Recognition of ribosomal protein bS20 by a nanobody

A surface rich in charged side chains is difficult to grip. Those side chains are flexible and well solvated, and a binder must compensate for the water it displaces from them. Small ribosomal subunit protein bS20 from Planctomycetota poses this problem at a site formed by a short loop, its flanking helices and the end of the chain shown here.

The target sequence is: MRQDKKRHARNKWRKQRVRLQTRAFSEAVRTKDVKGAEEEFRKLCSILDKVSSTSTMHKNTAARKKSRLAAHLKALRAA

The starting binder, a nanobody of 113 residues, is: EVQLVESGGGVVQPGGSLRLSCVASRITVSSSSMAWYRQTPGNQRDWLATILDSGKLYYADSVKGRFTVSRDNAKNTVYLQMNSLRPEDTALYYCRDLKYRYWGQGTLVTVSS

Modelled complex:
């Protein structure tokens, strides 16, 4: 109904925010920008927490994504 | 505040070489990781290379083997040596400090016959 259409639009917008922030983090890692990667990771974790508190994303999905990207940050810090 | 000034851009024929300089003020280049980028009109800045404060070097695949970054701490300067230049290398070239995240103003490189 009308509520399902609005929920779908919010979910799409939330997923786009996650994709864009993930790209920002990945770019900072690729270019060896440690401080940039740390800042983008903090923003990404905040977005993932907010999005996974809704029907848009399961908390287990958010946790796996955080864990994968935290490993990239750890490897960058060690380089 | 940190100031970065690029120079050494100009017009060169395909296959030619240029050396770009990035002179820093109010930051010591050996205490920061420094990076080179380039930009063509209508596009985002493309990463080319990073020199870590340790001196370790990383290059984008598109320039590896042709471009070399070096650093002269006495002159507080980072260099980009560009060899085997191609028309696709035509761009505005920027250096960037990764500690405080300042950009320079850019220096234009044109590769054309």

All structures and binding changes described here are computed predictions, not measurements. Residues are numbered sequentially along each chain, rather than by an antibody scheme.

The starting design engages target residues T31, K32 and D33. The binder's framework residue W47 rests against T31. In CDR2, T50 hydrogen bonds to the T31 backbone, and both T50 and Y58 lie against K32. In CDR3, L98 contacts D33, while R101 forms a salt bridge with it. Each candidate is made from, and compared with, the parent sequence, meaning the best design so far.

For the T50Q candidate, the predicted affinity declines. Threonine meets both the backbone of target T31 and the neighboring K32, whereas the glutamine variant has no reliable modelled pose. A longer, more flexible side chain may suit this close approach poorly.

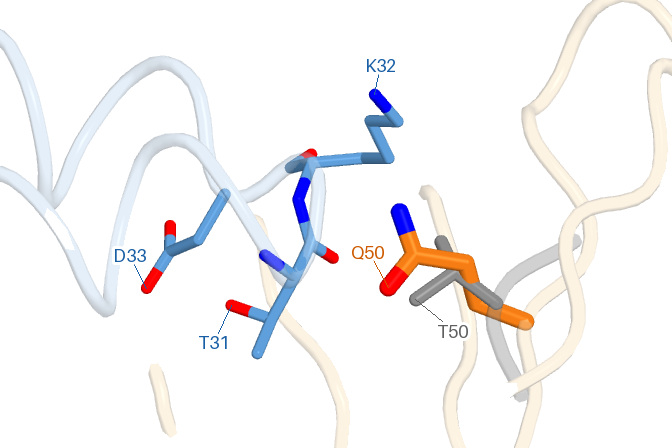
T50Q is overlaid on the parent's pose, with the old side chain gray, the new one orange and target T31, K32 and D33 blue. In every panel, a dashed line is a polar contact in that particular model; the text counts only contacts that most of the models share.

With R96L, the binder is predicted to hold the target less firmly. This CDR3 arginine only grazes target D33, yet the leucine variant cannot be placed with confidence. So slight a contact does not explain the result, although the lost positive charge may matter.

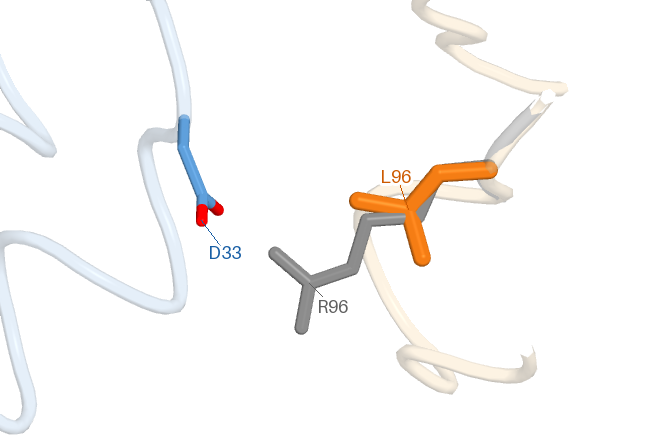
R96L is overlaid on the parent's pose near target D33.

The binder with L98F and R101T is expected to bind less avidly than the parent sequence. Both original CDR3 residues contact target D33, and no dependable pose emerges without them. Threonine cannot form the salt bridge, but that loss cannot be separated from the added bulk of phenylalanine.

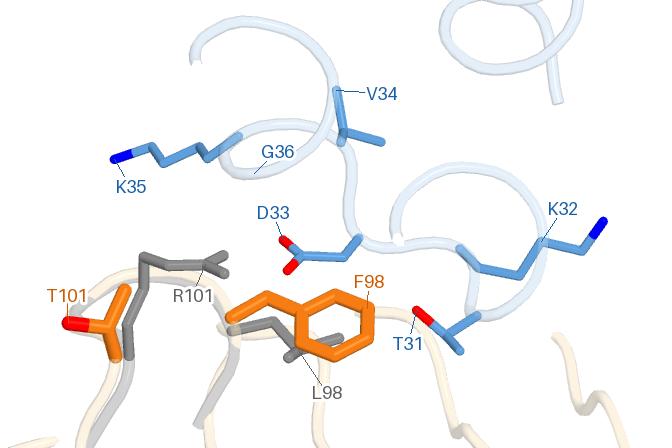
L98F and R101T are overlaid on the parent's pose beside target T31 through G36.

T50Y is predicted to impair binding. A large ring replaces the compact threonine next to target T31 and K32, and the binder's placement becomes uncertain, perhaps through crowding. The starting design remains the parent sequence.

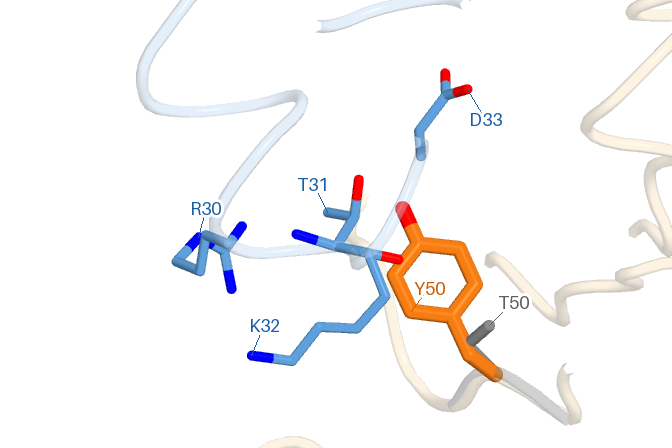
T50Y is overlaid on the parent's pose beside target R30 through D33.

When it comes to Y58F, computed binding gets better. Without its hydroxyl, the CDR2 ring keeps its contact with target K32 and also reaches target A79. Elsewhere, binder W47 gains a hydrogen bond to the T31 backbone and packing against K32, while binder K56 bonds to the A79 backbone. A less polar ring may let the whole surface settle more closely. Y58F is carried forward.

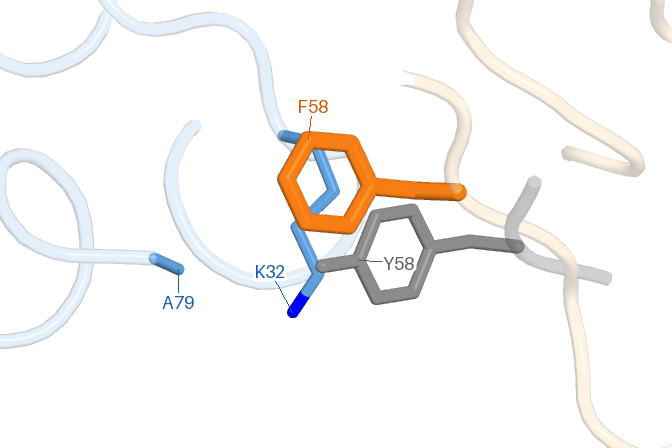
Y58F is shown with target K32 and A79.

For the candidate with T50N and K56S, the predicted affinity declines sharply. The original CDR2 residues hydrogen bond to the target backbone at T31 and A79, respectively, and the variant has no trustworthy pose. Asparagine changes the shape at one position and serine shortens the reach at the other, so either could be responsible.

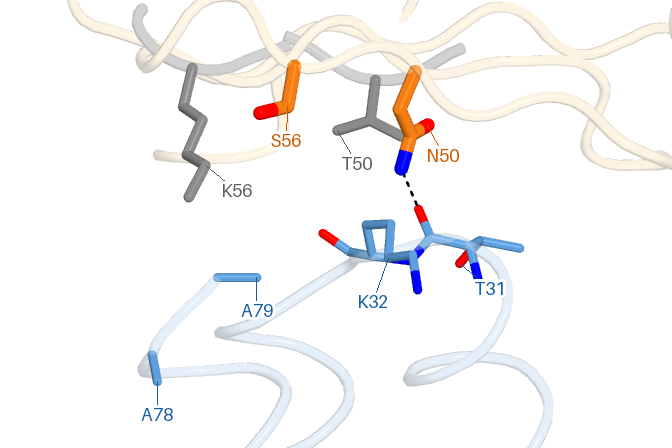
T50N and K56S are shown with target T31, K32, A78 and A79.

With T50E, the binder is predicted to hold the target far less firmly. Threonine's contacts with target T31 and K32 give way to an uncertain placement. Glutamate could in principle pair with the lysine, but a long, charged side chain is probably hard to accommodate so near the target backbone.

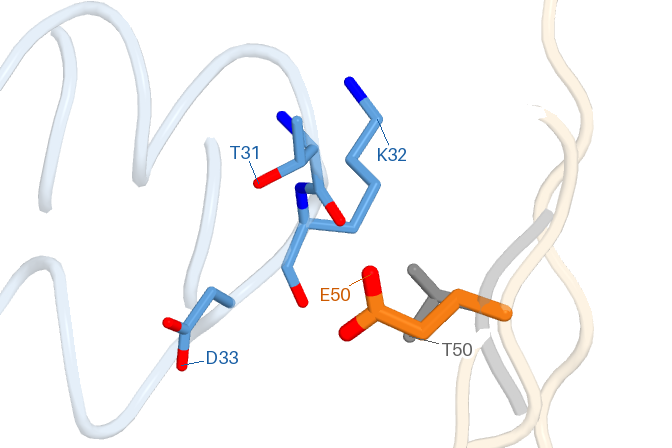
T50E is overlaid on the parent's pose beside target T31, K32 and D33.

The binder with L52W and L98H is expected to bind more avidly than the parent sequence. In CDR2, L52 contacts only target V34, whereas tryptophan spreads across target K32, V34, L76 and A79 and hydrogen bonds to the K32 backbone. Its indole offers both a broad nonpolar face and an NH donor. In CDR3, histidine lies against target D33, as leucine does. The new contacts point toward W52, though the pair leaves the credit unresolved. Both substitutions are carried forward.

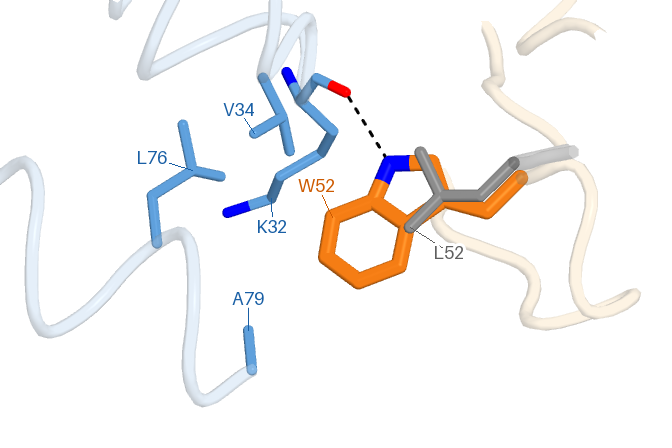
L52W is shown with target K32, V34, L76 and A79.

Together, S33N and F58W are predicted to impair binding. In CDR1, serine brushes target K32, and asparagine adds only a glancing contact with target V34. Tryptophan at binder position 58 keeps the contact with target K32 but loses A79, and binder W47 also loses its packing against K32. The larger ring may unsettle the fit, although its effect is not isolated.

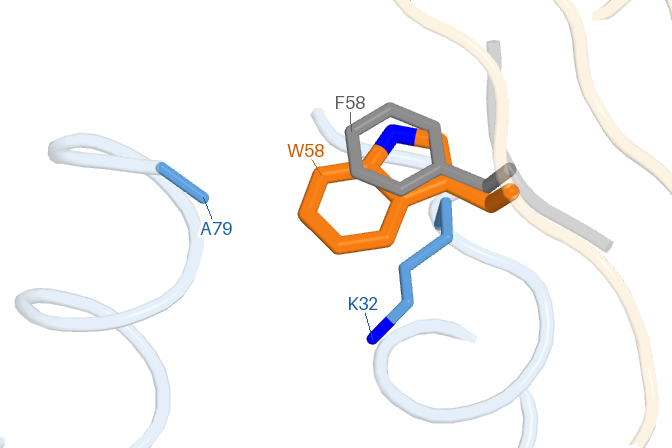
F58W is shown with target K32 and A79.

As for T50S, computed binding gets much worse. Serine retains a hydroxyl like the one that bonds to target T31, yet no reliable pose is found. It lacks only threonine's methyl group, which suggests that the branched shape next to target K32 is important.

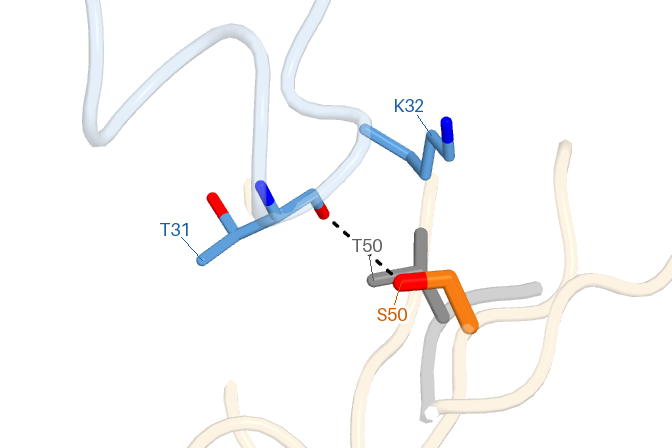
T50S is shown with target T31 and K32.

For the S31D candidate, the predicted affinity holds about steady. Neither serine nor aspartate at this CDR1 position makes a persistent contact with the target, so the added charge apparently finds no partner. The substitution is not retained.

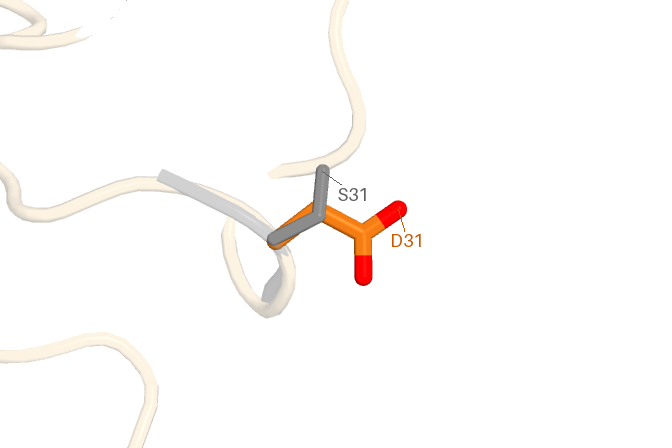
S31D is shown with no target residue close enough to draw.

With T50V, the binder is predicted to hold the target about as firmly. Valine gives up the hydrogen bond to target T31 but still nestles against target K32. Since valine preserves threonine's shape and serine its hydroxyl, the comparison suggests that shape matters more than the bond. The parent sequence keeps T50.

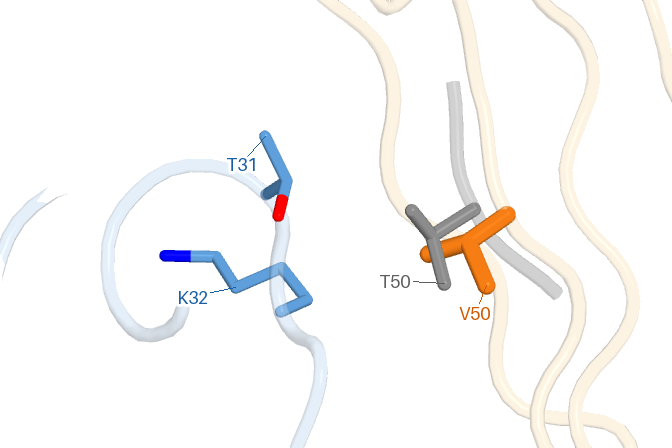
T50V is shown with target T31 and K32.

The binder with F58W and R101K is expected to bind far less avidly than the parent sequence. The substitutions alter both the ring against target K32 and A79 and the salt bridge partner of target D33, leaving the pose unresolved. Lysine keeps the charge but lacks arginine's flat array of hydrogen bond donors. That difference, the larger ring or both may account for the loss.

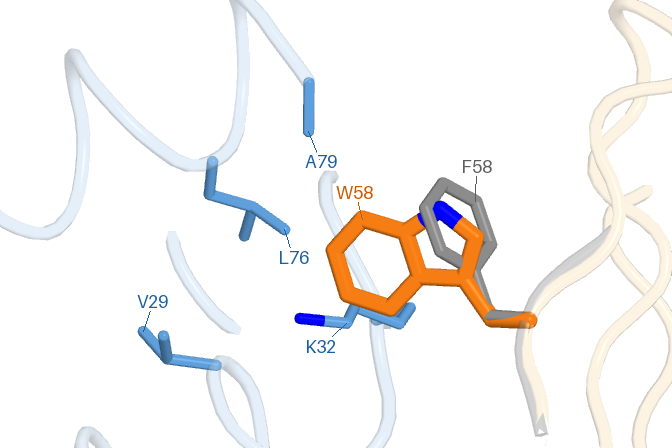
F58W is overlaid on the parent's pose beside target V29, K32, L76 and A79.

Combining W52L and F58Y is predicted to impair binding severely. Both restore starting residues. Leucine merely skims target K32, losing tryptophan's backbone hydrogen bond and its packing against target V34, L76 and A79. Tyrosine stays against K32 but no longer reaches A79. This shrinking of the CDR2 footprint plausibly explains the decline.

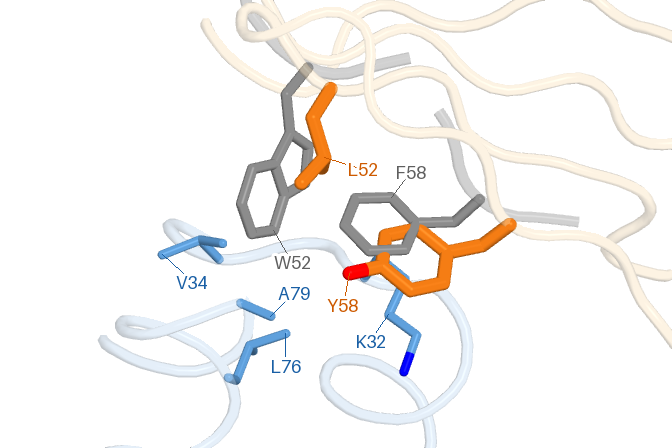
W52L and F58Y are shown with target K32, V34, L76 and A79.

When it comes to F58Y alone, computed binding gets much worse. Phenylalanine sits against target K32 and A79, whereas the tyrosine variant cannot be placed reliably, even with binder W52 present. The added hydroxyl may crowd this spot or be costly to strip of water.

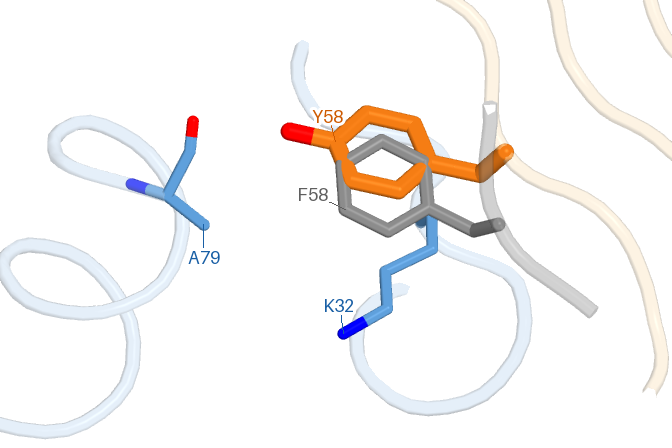
F58Y is shown with target K32 and A79.

For the F58E candidate, the predicted affinity declines steeply. The ring that meets target K32 and A79 is gone, and no convincing pose remains. Lysine has a hydrocarbon stem as well as a charged tip, and packing against that stem may be worth more here than offering an opposite charge.

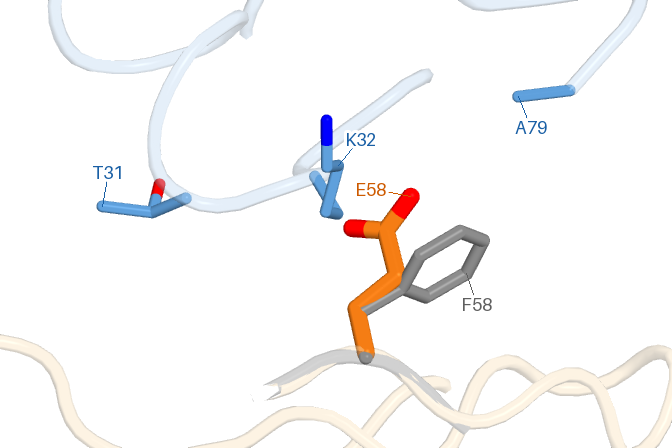
F58E is overlaid on the parent's pose beside target T31, K32 and A79.

The best design overall carries L52W, Y58F and L98H. It is predicted to bind far better than the starting design, and its interface is modelled with moderate confidence.

Its sequence is: EVQLVESGGGVVQPGGSLRLSCVASRITVSSSSMAWYRQTPGNQRDWLATIWDSGKLFYADSVKGRFTVSRDNAKNTVYLQMNSLRPEDTALYYCRDHKYRYWGQGTLVTVSS

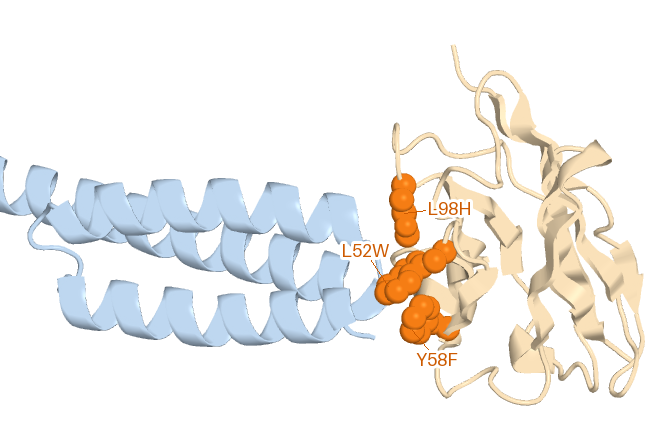
The whole final complex is shown with the target pale blue, the binder pale orange and the side chains changed by L52W, Y58F and L98H as orange spheres.

The predictions favor a binder that packs around target K32 and hydrogen bonds to the target backbone at T31, K32 and A79, through binder W47, T50, W52 and K56. At binder position 50 they favor a small side chain branched at the beta carbon, threonine or valine, over anything smaller, longer or bulkier. At position 58 they favor phenylalanine, while tyrosine and glutamate fare badly, as do both combinations containing tryptophan. Tryptophan at position 52, covering target V34, L76 and A79, is favored in company with histidine at 98. Near target D33, they support keeping binder R96 and probably the R101 salt bridge, although R101 is only ever changed as part of a pair. Despite the target's many basic residues, they argue against trading close packing around its K32 for a negative charge.